# Substitutions in a helical minibinder against shikimate kinase

A lysine at the end of a glycine-rich phosphate-binding loop marks the site addressed here on shikimate kinase from Clostridium senegalense. The binder has 72 residues and meets this site with two helices. All structures and binding outcomes are computed, and none rests on a measurement.

Target sequence: MKNVILIGMSLSGKSTLGFRLAERIGYKFLDTDKIISKNEKMTVKDIFKIKGEEYFRNLESDFIDKIPEDQSLLISTGGGMPIYNNNLYKLKKKGKVVFLNVPMELLLLRAKHIKDRPLLKGNYKEKMQELYNQRESIYNKADIIVDLEENIDENLNKLINKLRLG

Starting binder: DRRRRRRRRRDELRMYEEAMELLRDIMLFLKREIRKSDGDDPEEKEKLIDEIDKDFEEETEELEKAMEKINQ

Binder helix 1 runs past that lysine, target K14, and its loop, S10 to G13. Helix 2 lies against target K45, K49 and the R117 to L119 loop. Substitutions always refer to the binder, and each step is compared with the incumbent, the best design up to that point.

## The interface periphery

Step 1 combines D11E and D55P, and predicted binding is essentially unchanged. Binder E11 keeps the aspartate's contact with target T16 and its salt bridge to R20. Proline, a poor fit for most helices, gives up the packing of binder D55 against target P118 and L119. The starting design remains the incumbent.

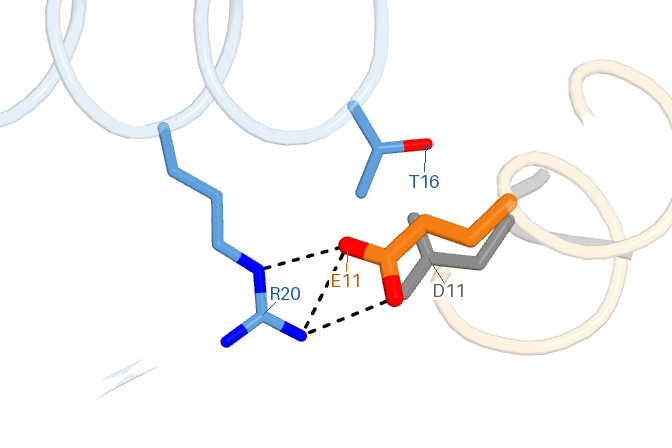
D11E beside target T16 and R20, with the old side chain in gray, the new one in orange and target residues in blue. In every panel, a dashed line is a polar contact in that particular model; only those that persist from model to model count as bonds in the text.

With R14Q and R32N, step 2 ranks about level and is not kept. Binder Q14 hydrogen-bonds to target T16 but no longer reaches F19, while N32 loses the arginine's links to target E53 and Y84. Either both arginines are dispensable or the effects offset each other.

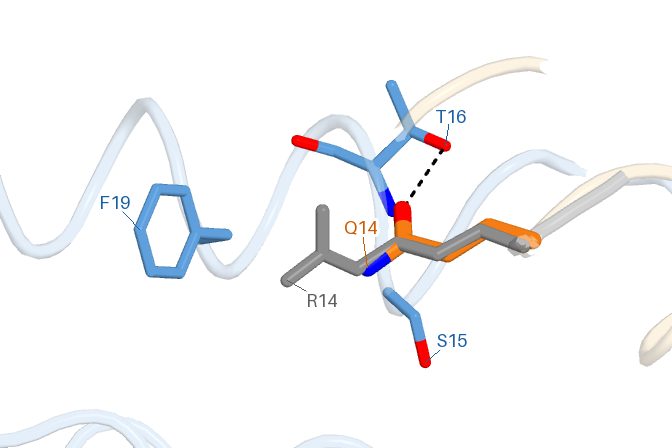
R14Q with target S15, T16 and F19.

Step 3, E57D, also leaves predicted affinity about where it was. The shorter acid retains the salt bridge to target K49 and loses the one to K45, which therefore appears nonessential. The incumbent stands.

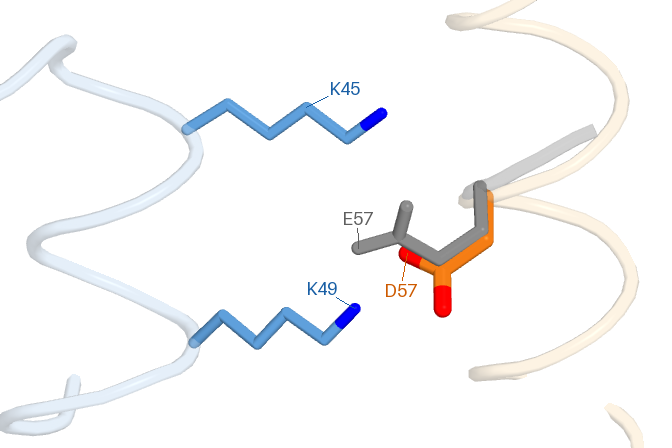
E57D with target K45 and K49.

## Nonpolar patches around target F48 and L119

L28R and F56L together make step 4, which ranks far lower and is discarded. In the incumbent, binder L28 rests on target F48 and E53, and binder F56 on target K45 and L119. The variant has no reliable modelled placement. Added charge at one position or lost aromatic bulk at the other could be responsible.

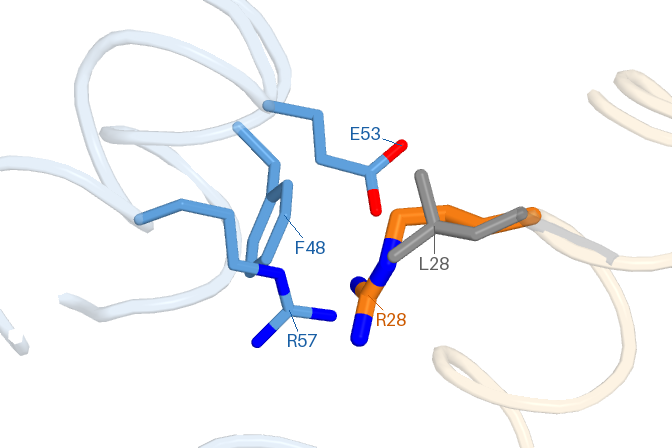
L28R with target F48, E53 and R57.

Step 5 introduces D55L and E59V, with no clear change in predicted binding. Binder L55 covers target P118 and L119 as the aspartate did. V59 stays against target R117 and P118 but loses the glutamate's hydrogen bond to the L119 backbone. A more hydrophobic face here brings no net benefit, and it is not adopted.

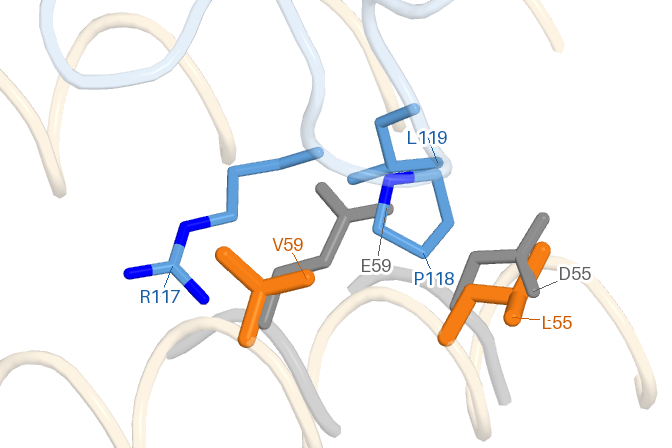
E59V and D55L with target R117, P118 and L119.

## The phosphate-binding loop

In step 6, M15L with E18Q scores far below the incumbent and is dropped. Binder L15 gains contact with target I114, where methionine only grazed L11. Q18 still touches target L11 but loses the glutamate's hydrogen bonds to the backbone of L11, S12 and G13. Such loops cradle phosphate with backbone NH groups, so removing a negative charge is the likelier cause, although the pair is not separated.

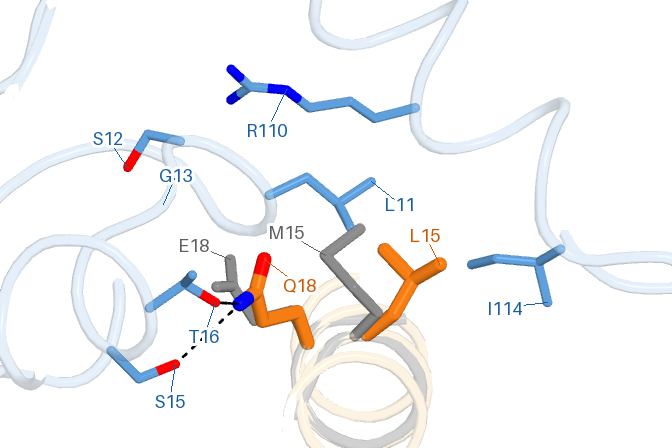
E18Q and M15L with target L11, S12, G13 and I114.

Step 7, R7L with E21I, is expected to reduce affinity sharply and is not retained. Binder L7 leaves target R20, ending a close approach of like charges. Binder E21 had formed a salt bridge with target K14 and hydrogen bonds with S10 and the G79 backbone. Isoleucine can make none of these, which plausibly dominates the result.

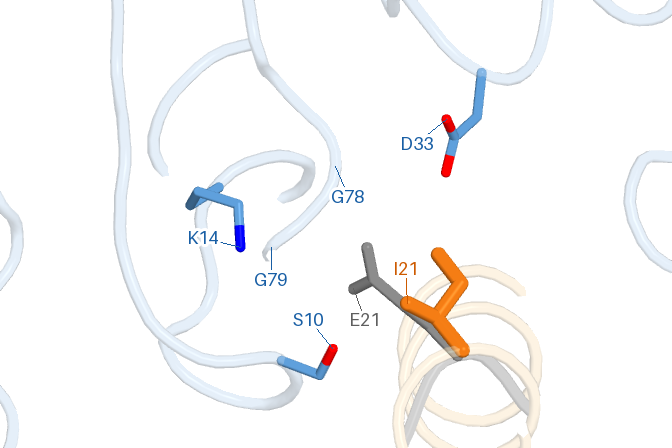
E21I with target S10, K14, D33, G78 and G79.

## Charged residues flanking the loop

Step 8 makes D11E alone, and the design ranks higher, becoming the incumbent. Binder residue 11 still meets target T16 and R20, while binder I26 gains contact with target L119. The longer acid may reach R20 more comfortably, though the contacts do not establish this. By inference, D55P masked the gain in step 1.

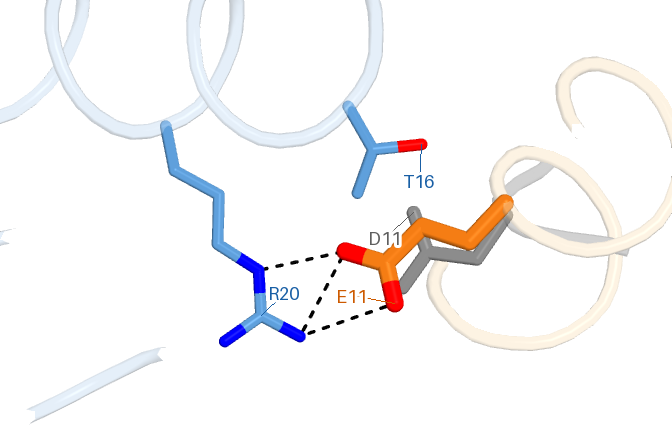
D11E with target T16 and R20.

Predicted affinity is much lower for L28K in step 9, which is rejected. The leucine's packing on target F48 and E53 gives way to a complex that cannot be modelled with confidence. As in step 4, a long cation sits at position 28, and here it alone suffices. Partial burial of the charge near target R57 and R135 is a possible reason.

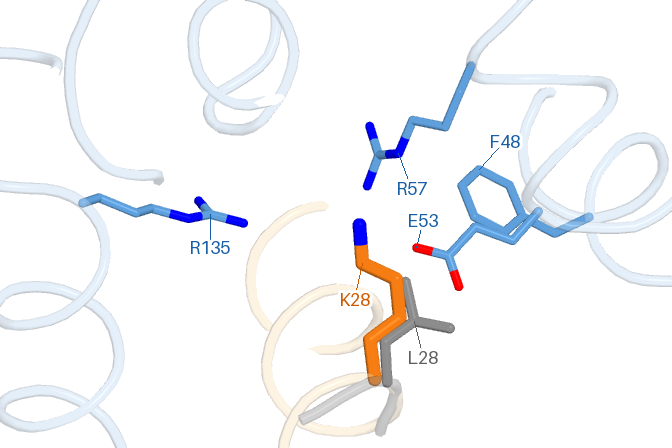
L28K with target F48, E53, R57 and R135.

Step 10 pairs E57A with E62Q and ranks lower, so the incumbent holds. Binder A57 loses the salt bridges to target K45 and K49, and Q62 replaces a salt bridge to target R117 with a neutral hydrogen bond. Binder L23 and I26 also slip off target L119. Helix 2 may lose too much grip on these basic residues, but neither substitution can be singled out.

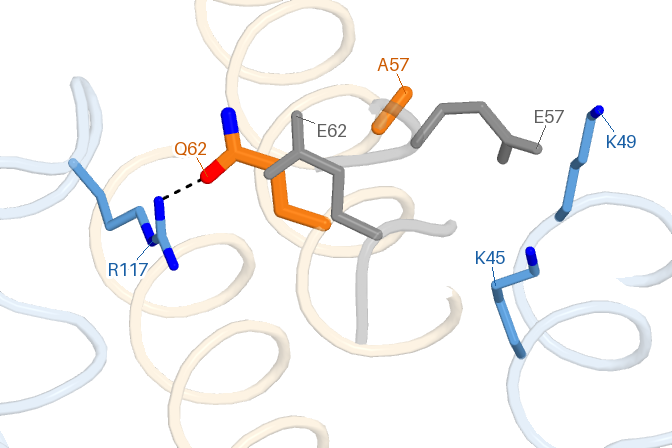
E62Q and E57A with target K45, K49 and R117.

## The middle of helix 1

For E21A in step 11, predicted binding is reduced, and the glutamate stays. Alanine merely brushes target S10, forfeiting the hydrogen bonds to S10 and G79 and the packing on G78. Binder E18 also loses part of its hold on the loop. Together with step 7, this suggests that the pocket needs polar partners that neither nonpolar side chain supplies.

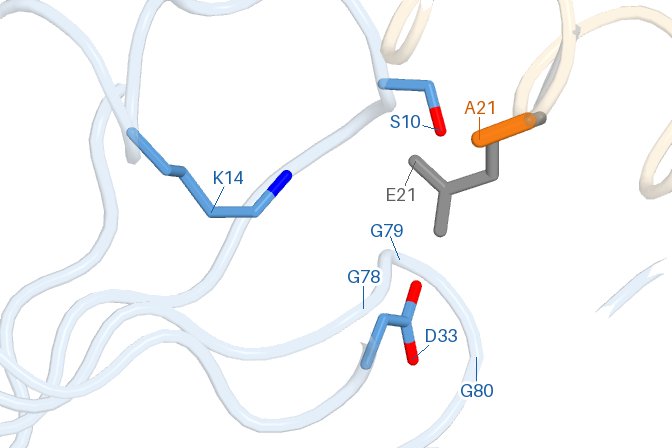
E21A with target S10, K14, D33, G78 and G79.

Step 12, L23M, scores below the incumbent and is set aside. Binder L23 spans target I114, L119 and L120, whereas methionine keeps only L120. Binder I26 and D55 lose L119 as well. Branched leucine seems to fit this hydrophobic cluster better than a flexible, unbranched chain.

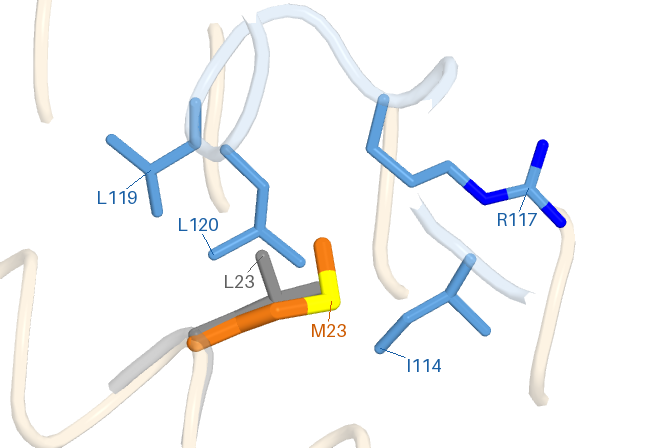
L23M with target I114, R117, L119 and L120.

A19D and L28V, in step 13, are expected to enhance affinity, and both are carried forward. Binder D19 keeps the alanine's contact with target I114 and adds a hydrogen bond to H113. The smaller V28 touches target E53 but not F48, which binder M27 now covers, and binder E21 forms a salt bridge with target K14. The credit cannot be divided, but position 28 evidently accepts a smaller nonpolar residue.

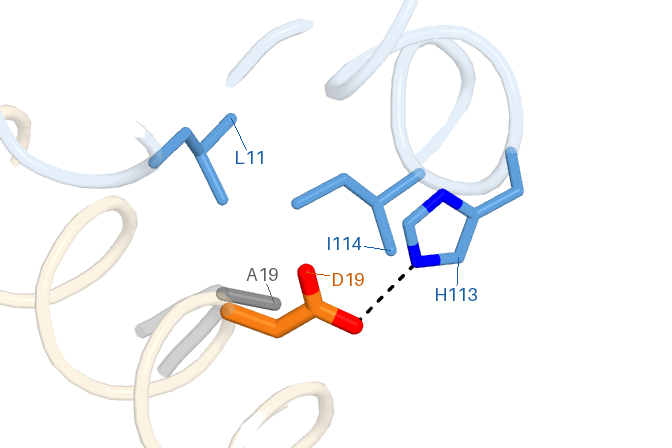
A19D with target L11, H113 and I114.

Step 14 combines E18L with F56L and ranks far lower; neither is kept. No dependable binding geometry emerges. Leucine cannot reproduce the hydrogen bonds from binder E18 to the target loop, and it is smaller than the binder phenylalanine resting on target K45 and L119. The result agrees with step 6, but F56L also appeared in step 4 and may contribute.

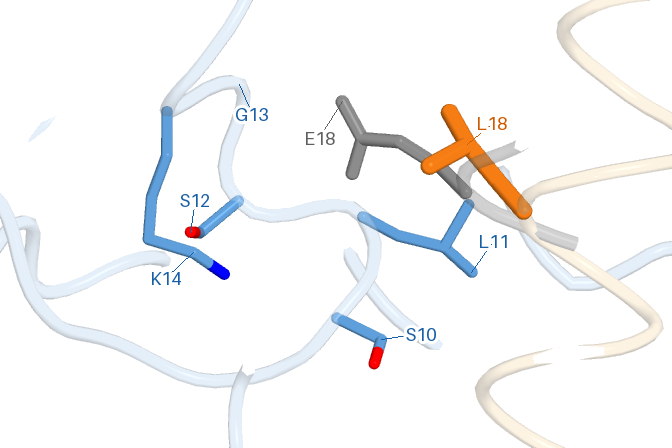
E18L with target S10, L11, S12, G13 and K14.

## Helix 2 and the flanks of helix 1

Predicted binding is improved by D53M in step 15, giving a new incumbent. Neither side chain holds a persistent target contact. Elsewhere, binder F29 gains target K127 and binder R32 hydrogen-bonds to target Y84. The effect is probably indirect, perhaps because methionine favors a helix more than aspartate does.

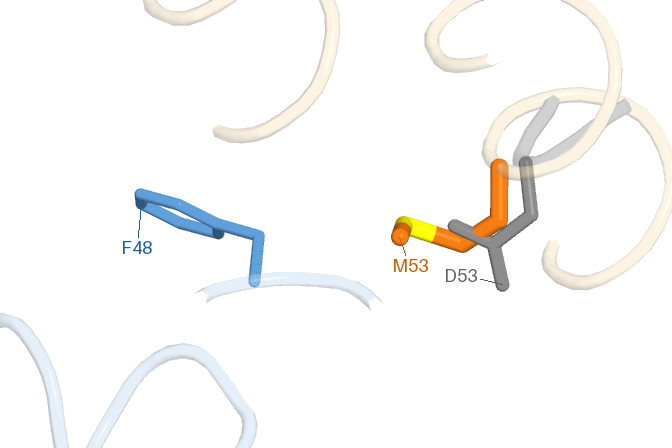
D53M with target F48.

Step 16, R14F with E57V, scores above the incumbent and replaces it. Binder F14 retains the arginine's contacts with target S15, T16 and F19 and extends to target F29, a surface suited to an aromatic ring. V57 lies against target K45 and K49 as the glutamate did by this stage, while binder E61 picks up a salt bridge to K45. The aromatic packing is a reasonable explanation, but it is not tested alone.

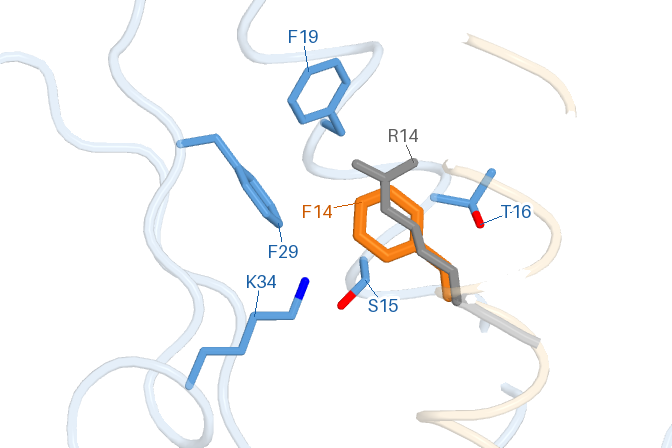
R14F with target S15, T16, F19, F29 and K34.

With D19Q and D25A, step 17 ranks about the same and is not adopted. Binder Q19 keeps target I114 but loses H113. A25 gives up a hydrogen bond to target S10 and a salt bridge to R135. New packing by binder L23 on target L120 and binder R24 on target F56 may compensate.

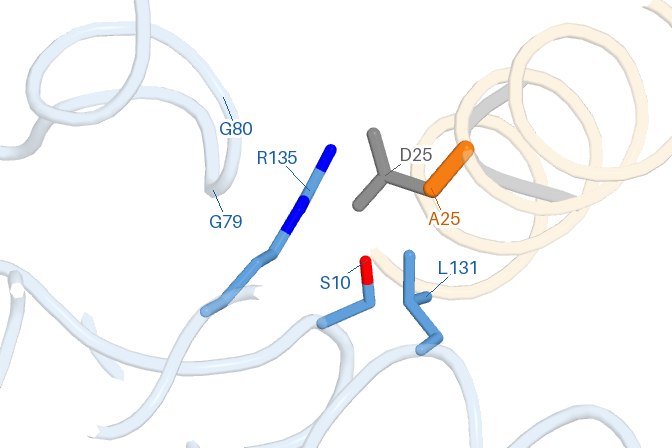
D25A with target S10, L131 and R135.

Step 18, I52M, leaves predicted binding effectively unchanged. Binder M52 settles against target L119, which isoleucine scarcely reached, but the added contact brings no evident advantage. The incumbent remains.

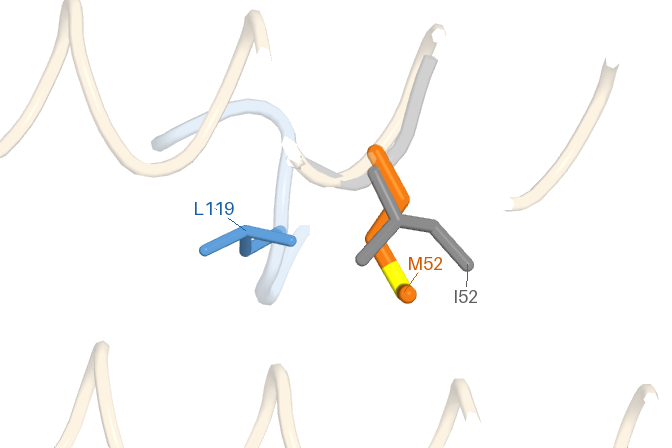
I52M with target L119.

## The resulting complex

The best design is that of step 16, carrying D11E, R14F, A19D, L28V, D53M and E57V. It ranks far higher than the starting binder, and its interface is predicted with confidence.

Final binder: DRRRRRRRRREELFMYEEDMELLRDIMVFLKREIRKSDGDDPEEKEKLIDEIMKDFVEETEELEKAMEKINQ

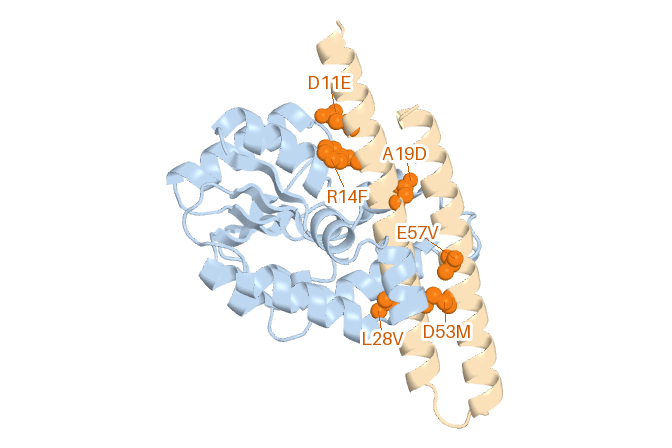
The whole final complex, with the target in pale blue, the binder in pale orange and side chains that differ from the start as orange spheres.

## What the target favors

The predictions favor acids at binder positions 18 and 21, facing the phosphate-binding loop and target K14 and G79. Only position 21 is tested in isolation. Glutamate is preferred to aspartate at binder position 11, opposite target R20, and leucine to methionine at position 23, against the target L119 loop. Position 28 suits a compact nonpolar residue.

An aromatic ring at binder position 14 and aspartate at 19 belong to favored pairs, and methionine at 53 appears to help indirectly. Binder positions 25, 32, 55 and 59 seem more tolerant, judging from paired substitutions.

The predictions argue against long cations at binder position 28, uncharged replacements for E18 or E21, and combining E57A with E62Q. Binder F56 is prudently kept, since both variants that replace it rank far lower, although its own contribution is unresolved.